# Reading a minibinder interface on a Thermotogota phosphoesterase

A phenylalanine on a strand is the only aromatic residue of the site considered here, on a phosphoesterase from Thermotogota. Most of the remaining site is helical, with aliphatic, polar and charged side chains among its residues. The binder is an 85-residue minibinder. All structures and judgments of binding here come from prediction, and none has been measured.

Target sequence: MKLLLVSDTHVPVYLKSLPSSLIELAKQMDVVVGLGDYVDLNTVLELKSAARNFYAVHGNMDEIDVKETLPQTLAIRIAGLNVGLCHGWGPPQQIRERILKLFEEKPHVIFYGHTHFPDDSHIEETRFINPGSFGENGSVAVVEICNSQLKVSFKKLPIV

Starting binder sequence: SRRDTEEIVRIAKDYLDYKRNEPYDPEIDVKHRIKLPAVIVMGPLRQTEDNVRFWDLLARVILRPASPEEIEDVIRAGEEYLKNQ

The predicted pose of the binder on its target:
């Protein structure tokens, strides 16, 4: 099972629109995960439209219609794993610890954004994956789940 | 899915009723429009070759204030989709 993690697209602020490179990659995935700061509802709909399966949370810079449409956090089960989604907030220092506290039952993995820095790290038994910012530098993550194990590949797509 | 499409049609009919019977108010209009993305984005309904027209009509209605005719088009397309489920 292949997941595409996308965060911090900042459309139309940083980019006029999502490039075809992202849309075509999204169409190849089993799941697309939107991690916030899109920032408009049209951008969310473009990701949803490209996805076979779509899960999403809102971010700090999102417009009010996005914040009213999407949850702040989401707990889901994918391929036998408990997955937490949260954009994140505040300074990058201890952001993972703040996010972890939002989930009563600790997920196997948390996907997050906000910092604009790719991350693949752990707090105890919880893995944290941040794809980085798509809008700033074309950063995404591809997560492969096989036999309850995650393989993470960070990719940089053309944005101009 | 059939359930999500039924909910979309219900919401669109409420929105059409508002557009026909009430003066335009941007706060009220937004409240009707925002109900549709909640069902579409978080639900299992996805764009396919069989529903491209329905999906395109939905996108137009949820991104900006819609005419009664645009809302009617969503209802008609949704009901046609339900017949084929």
């Amino acid at each position: 099972m292949k997941l595409l993690l996308v965060s911090d697209t900042h459309v139309p602020v940083y980019l006029k629109s999502l490039p075809s490179s992202l849309i075509e990659l999204a169409k190849q995935m089993d799941v697309v995960v939107g991690l916030g700061d899109y920032v408009d509802l049209n951008t969310v709909l473009e990701l949803k439209s490209a996805a076979r399966n779509f899960y999403a949370v809102h971010g700090n810079m999102d417009e009010i219609d996005v914040k009213e449409t999407l949850p702040q956090t989401l707990a889901i089960r994918i391929a036998g794993l408990n997955v937490g989604l949260c954009h994140g907030w505040g300074p990058p220092q201890q952001i993972r610890e703040r996010i972890l506290k939002l989930f009563e039952e600790k997920p196997h993995v948390i996907f997050y954004g906000h910092t604009h820095f790719p991350d693949d790290s752990h707090i105890e038994e919880t893995r944290f994956i941040n794809p980085g910012s798509f809008g700033e530098n074309g950063s995404v993550a591809v997560v492969e789940i096989c036999n309850s194990q995650l393989k993470v590949s960070f990719k940089k797509l053309p944005i101009v | 899915s059939r359930r999500d499409t039924e909910e979309i049609v219900r919401i669109a009919k409420d929105y059409l009723d508002y557009k026909r019977n009430e003066p335009y108010d941007p706060e009220i209009d937004v409240k009707h429009r925002i109900k549709l993305p909640a069902v579409i984005v978080m639900g299992p309904l996805r764009q396919t070759e069989d529903n491209v027209r329905f999906w395109d009509l939905l996108a137009r209605v949820i991104l900006r204030p819609a005419s009664p005719e645009e809302i009617e088009d969503v209802i008609r397309a949704g009901e046609e989709y339900l017949k084929n489920q």

Mutations always refer to the binder. Each variant is made from the best design so far, called the current lead, and is compared with it.

## Helices 2 and 3 near target L41

The P37->A form of the binder is predicted to grip the target far more tightly than the starting design. With proline at this position in helix 2, the binder cannot be placed reliably on the target. With alanine it can, although A37 only grazes target L41 and T69.

So light a contact is unlikely to explain so large a gain. Proline lacks the amide hydrogen needed for helical hydrogen bonding, whereas alanine is an excellent helix former, so the benefit probably comes from a better-formed helix 2. This variant becomes the current lead.

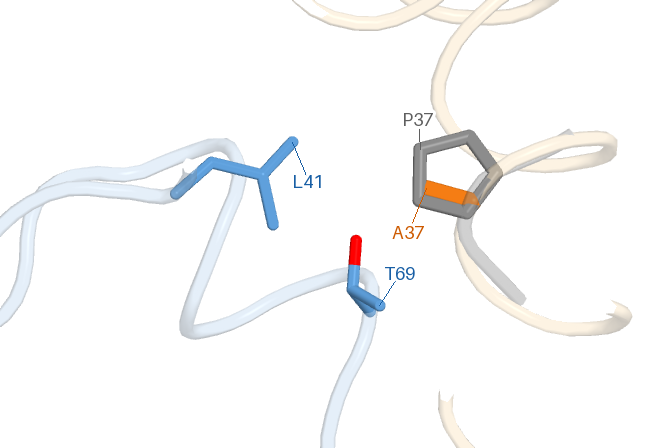
P37->A is shown beside target L41 and T69, with the old side chain in gray, the new one in orange and the target's residues in blue. Dashes in these pictures mark polar contacts in a single prediction; a bond that most other predictions lack is treated as absent in the text.

Following L63->M, the target is expected to be bound far worse than by the current lead. From helix 3, binder L63 rests against target L41, N42 and L45. Methionine keeps the contacts with L41 and N42 but loses L45. Both side chains are hydrophobic, which suggests that shape matters: a forked leucine can cover this patch in a way that a slender, flexible methionine does not. L63 stays.

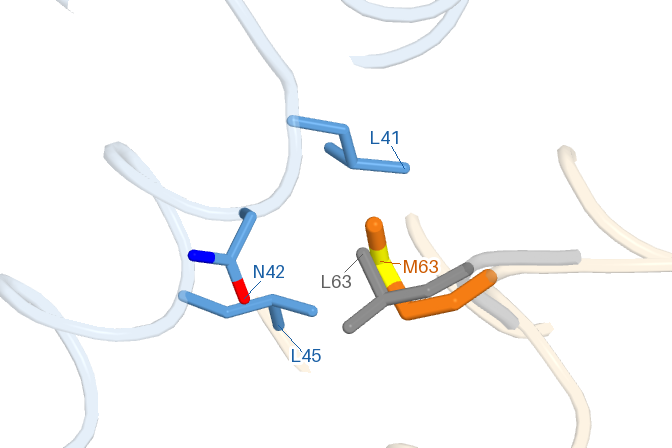
L63->M is shown with target L41, N42 and L45.

## Position 34 and the acidic pair D65 and E68

In the model, I34->D/W55->D makes the binder bind far worse. In the current lead, I34 on helix 2 lies against target D65 and E68, while W55 on helix 3 covers target K48 and S49 and forms a hydrogen bond to S49. The double mutant has no dependable placement.

An aspartate at 34 would bring negative charge toward an acidic surface, and one at 55 removes a broad aromatic face. Either could be responsible, and this variant cannot separate them. Neither mutation is kept.

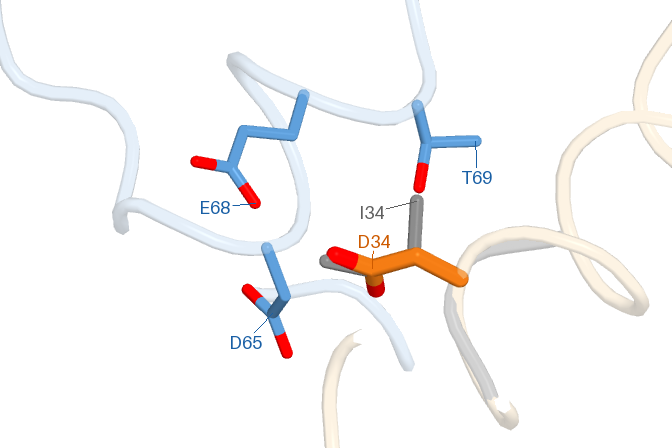
I34->D is shown with target D65, E68 and T69, with the variant laid onto the earlier design's pose.

The I34->R form is predicted to hold the target less tightly than the current lead. Arginine forms a salt bridge with target D65 and still lies against E68, but elsewhere binder I62 loses its contact with target L41. Complementary charge is evidently not enough. An exposed salt bridge must pay for displacing water and ordering a long side chain, and here it may also shift helix 3. The lead keeps I34.

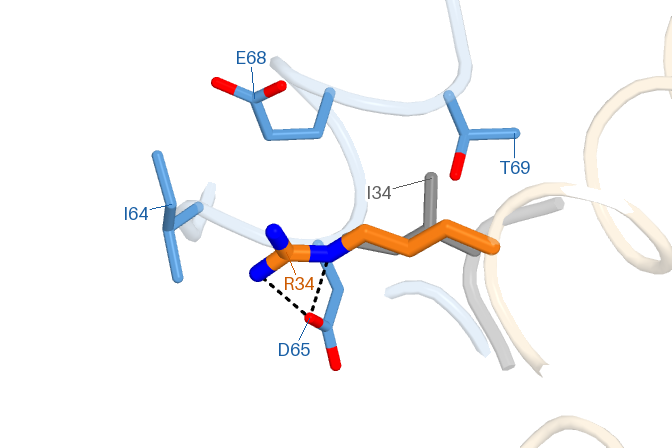
I34->R is shown among target I64, D65, E68 and T69.

Following I34->N, modelled binding is also worse than that of the current lead. Asparagine exchanges the packing against target D65 and E68 for a hydrogen bond to E68. Farther away, binder Q47 replaces W55 as the hydrogen-bond partner of target S49, and binder I62 moves from target L41 to target L45. The interface appears to resettle, and the new polar contact probably does not repay the lost packing. The mutation is dropped.

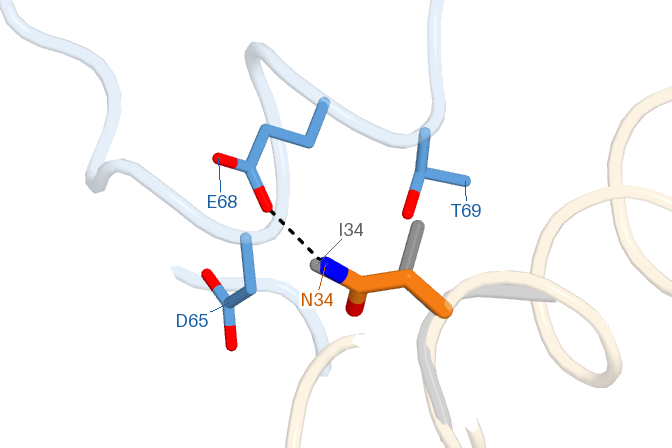
I34->N is shown near target D65, E68 and T69.

Together, I34->V/A59->V make the binder bind better in the prediction. V34 preserves the packing against target D65 and E68 with a smaller branched side chain. On helix 3, A59 has no consistent contact with the target, whereas V59 just reaches target L45. The gain could come from either position or from both.

Note that acidic side chains contain methylene groups, so a nonpolar residue can be a reasonable neighbor for them. Both valines are carried forward in the new lead.

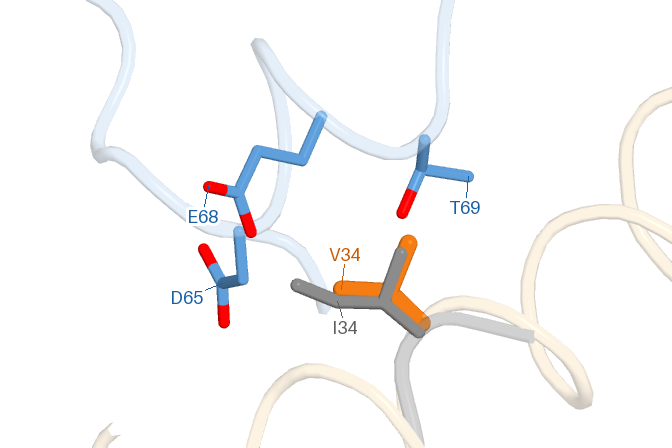
I34->V is shown with target D65, E68 and T69.

## The loop at target K48 and neighboring helix 3

The L45->F form is predicted to grip the target about as tightly as the current lead. Binder position 45 lies in the loop between helices 2 and 3. Its hydrogen bond to target K48 comes from the backbone, and phenylalanine retains it.

Elsewhere, binder Q47 gains a hydrogen bond to target S49, while binder W55 loses its own bond to S49 and its packing against K48. Binder V41 also leaves target T69. These changes apparently balance or matter little in sum, and the lead retains leucine.

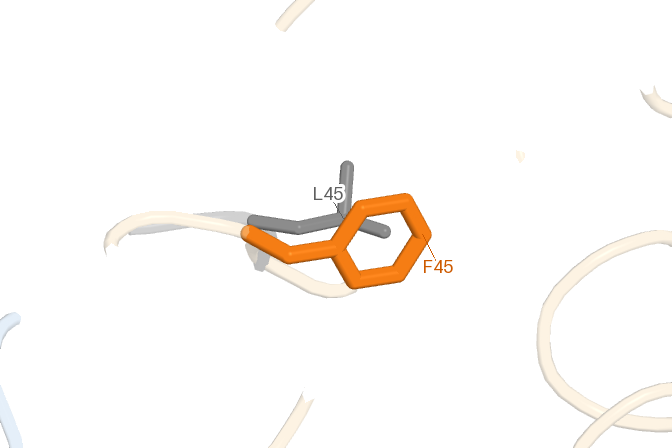
L45->F is shown with no target residue near enough to be drawn.

After L45->Y, the target is expected to be bound worse than by the current lead. The backbone bond to target K48 again survives. As with phenylalanine, binder Q47 takes over the bond to target S49 from W55, and binder V41 loses target T69. The contacts do not explain why tyrosine fares worse than phenylalanine, though its added hydroxyl may suit this loop position poorly. The lead is unchanged.

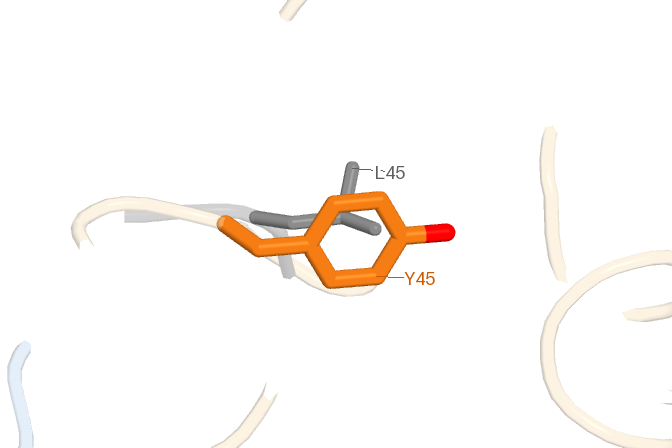
L45->Y is shown without target residues, since none lies close enough.

Back on helix 3, L63->H makes computed binding far worse. Where leucine contacts target L41, N42 and L45, histidine touches only N42. A flat, polar ring is probably a poor partner for the target's leucines. As with methionine, a large predicted loss accompanies incomplete coverage of this patch, and L63 is retained.

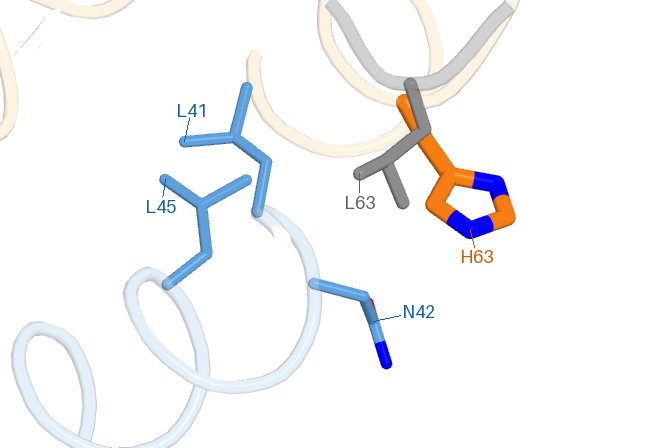
L63->H is shown against target L41, N42 and L45.

The L45->Q form is modelled as holding the target less tightly than the current lead. Glutamine keeps the backbone bond to target K48, and no change in contacts accounts for the decline. Since phenylalanine is tolerated here while tyrosine and glutamine are disfavored, one inference is that a fully nonpolar side chain helps support the binder's own loop. Glutamine is not adopted.

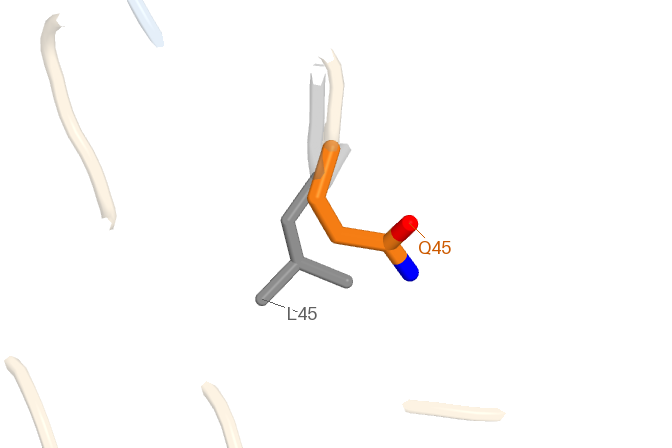
L45->Q is shown with no target residue within drawing distance.

## The face of helix 2, the loop and position 62

Following V34->R/A37->F, the target is predicted to be bound about as well as by the current lead. R34 replaces valine's packing against target D65 with a salt bridge and remains against E68. Where A37 only brushes target L41 and T69, F37 presses against target L41, V44, L45 and T69.

Other parts of the interface give way. Binder V41 loses target F54 and T69, binder L63 loses target L41, and binder R46 comes close to the like charge of target R52. The large ring may be gaining surface at its neighbors' expense. It might also be offsetting a cost of arginine, but it is not tested alone. Neither mutation is carried forward.

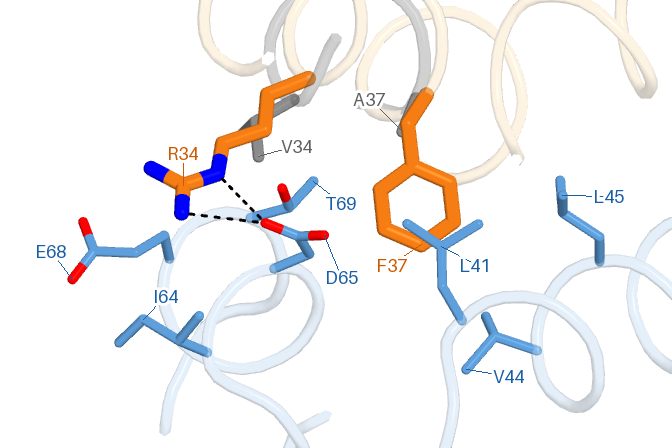
V34->R/A37->F is shown with target L41, V44, L45, I64, D65, E68 and T69.

The pair V34->R/R46->P makes the binder bind far worse in the model. In the current lead, V34 meets target D65 and E68, and loop residue R46 lies against target R52. The variant cannot be positioned with confidence.

The other variants carrying R34 keep a defined pose, so suspicion falls on the proline, which removes a long side chain and restricts the loop backbone. That remains an inference, because the mutations arrive together. Both are set aside.

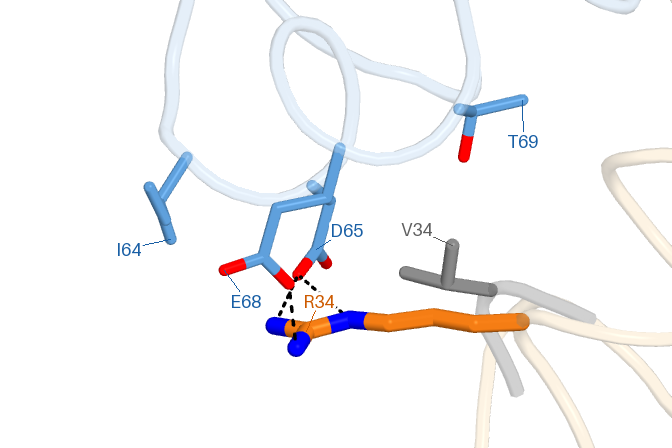
V34->R is shown beside target I64, D65, E68 and T69.

The L45->E/I62->V form is expected to grip the target less tightly than the current lead. E45 maintains the backbone bond to target K48, and the backbone of binder V41 gains a bond to the same lysine. On helix 3, however, the firm contact of I62 with target L41 gives way to glancing contacts of V62 with target L41 and L45. Thinner hydrophobic packing, a charged residue in the loop, or both could explain the loss. The lead keeps L45 and I62.

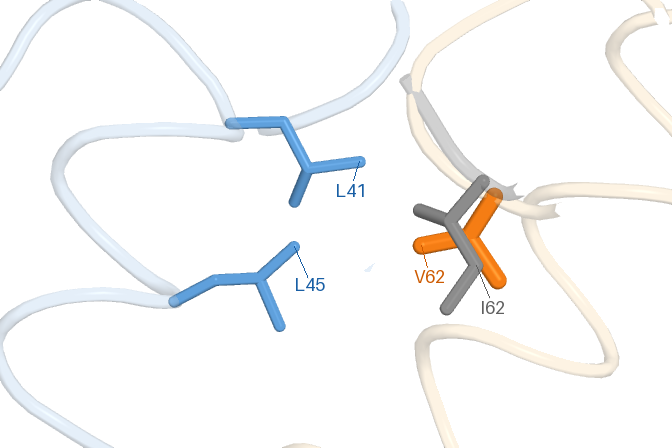
I62->V is shown next to target L41 and L45.

With V34->N, the target is predicted to be bound worse than by the current lead. Asparagine still lies against target D65, but its contact with E68 changes from packing to a hydrogen bond. Asparagine has now fared worse than both isoleucine and valine here. The cost of stripping water from its amide, or its weak tendency to form helices, may outweigh the bond it makes. V34 stays.

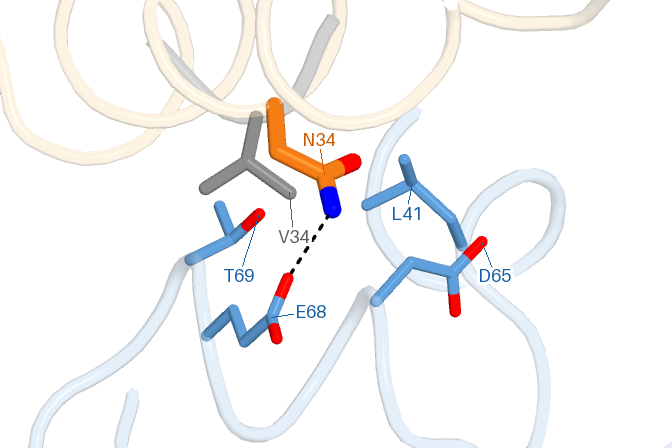
V34->N is shown with target L41, D65, E68 and T69.

## The surface from target F54 to target L41

By prediction, V41->Y makes the binder bind far worse. Binder V41, on helix 2, nestles among target V44, F54 and T69, and with tyrosine in its place no reliable complex emerges. A nearby phenylalanine on the target does not guarantee room for another ring. The likely problem is that a space suited to valine cannot accept tyrosine's bulk or satisfy its hydroxyl. The lead keeps V41.

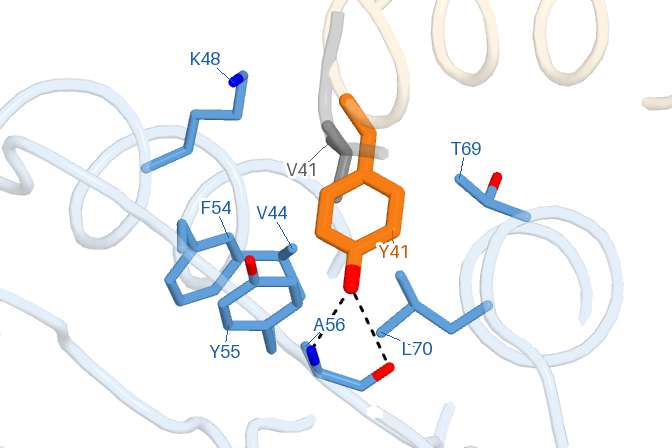
V41->Y is shown amid target V44, K48, F54, Y55, A56, T69 and L70.

The I40->L form is predicted to grip the target more tightly than the current lead. Either residue, at this position in helix 2, forms a backbone hydrogen bond to target K48. The only contact that changes is between binder V41 and target T69, and it is lost, so the contacts leave the gain unexplained. Leucine branches farther from the backbone than isoleucine and generally fits helices more easily, which may help here. This variant becomes the current lead.

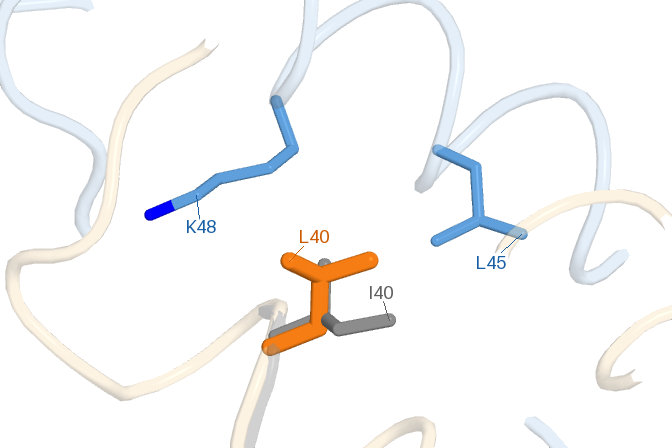
I40->L is shown near target L45 and K48.

Following A37->Q/L40->R, the target is expected to be bound far worse than by the current lead. In that lead, A37 sits against target T69 and the backbone of L40 bonds to target K48. The variant has no trustworthy pose.

Glutamine puts a polar group near the target's leucines, while arginine brings positive charge toward its lysine. Both are plausible liabilities, and their effects cannot be told apart. Neither mutation is kept.

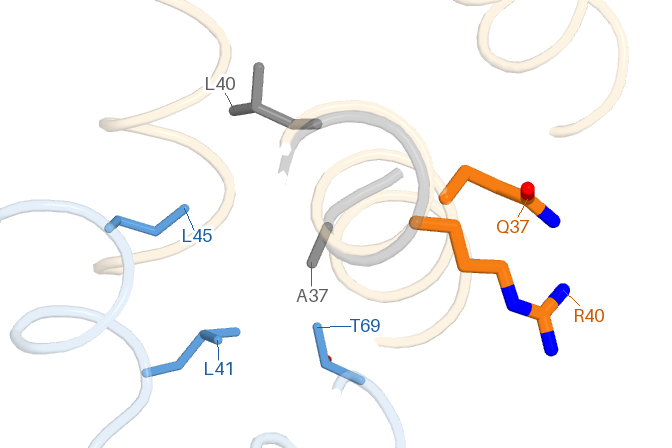
A37->Q/L40->R is shown with target L41, L45 and T69, with the variant superimposed on the earlier design's pose.

In the model, L63->F makes the binder bind far worse. Leucine fits against target L41, N42 and L45, whereas the phenylalanine variant cannot be placed with any certainty. Its rigid ring may be too large for the space. Methionine, histidine and phenylalanine all bring large predicted losses, which suggests that this position needs leucine's shape as well as its hydrophobicity. L63 is retained.

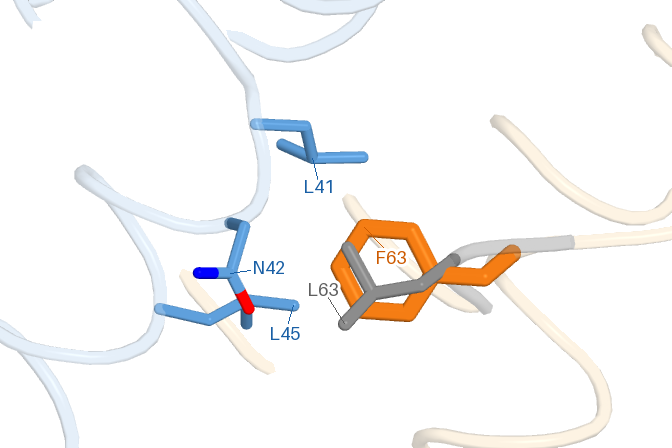
L63->F is shown facing target L41, N42 and L45.

## The interface as a whole

The best design overall carries I34->V/P37->A/I40->L/A59->V. It is predicted to bind far better than the starting design, and its interface is modelled with confidence.

Its sequence is: SRRDTEEIVRIAKDYLDYKRNEPYDPEIDVKHRVKLAAVLVMGPLRQTEDNVRFWDLLVRVILRPASPEEIEDVIRAGEEYLKNQ

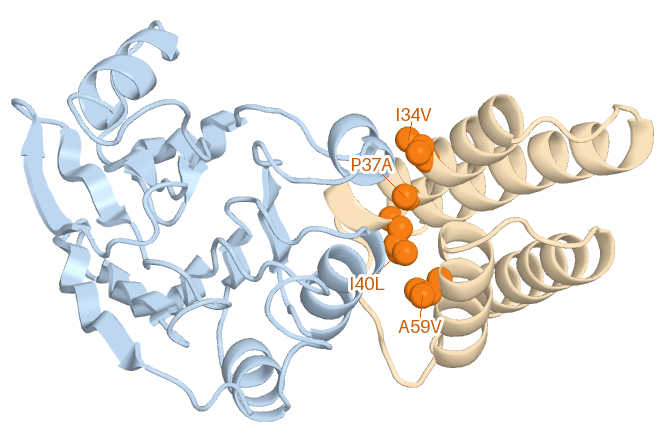
The whole final complex is shown with the target in pale blue, the binder in pale orange and the side chains that differ from the start as orange spheres.

The predictions favor a binder that presents closely fitting, mostly aliphatic side chains from two helices. On helix 2, V34 lies against target D65 and E68, A37 against T69, V41 against V44 and F54, and M42 against P71. Position 34 favors a branched nonpolar residue despite its acidic neighbors, position 37 strongly favors alanine over proline, and position 41 appears to need a compact side chain. M42 is never varied, so its preferences are unknown.

On helix 3, I62 and L63 cover target L41 and L45, with L63 also meeting N42. Leucine is strongly favored at 63 over every alternative tried. Binder W55 lies across target K48 and S49 and forms a hydrogen bond to S49. The evidence for keeping W55, V59 and I62 is less direct, since each is changed only alongside another mutation.

Between these surfaces, the backbones of binder L40, G43 and L45 form hydrogen bonds to target K48, and binder R46 rests against target R52 despite their like charges. Side chains matter even where the backbone makes the contact: the predictions favor leucine over isoleucine at 40, and leucine or phenylalanine at 45. They argue against polar replacements at 34 and 45, proline at 37 and possibly at 46, and bulky rings at 41 and 63. On this target, a new salt bridge or hydrogen bond should not be expected to make up for lost nonpolar fit.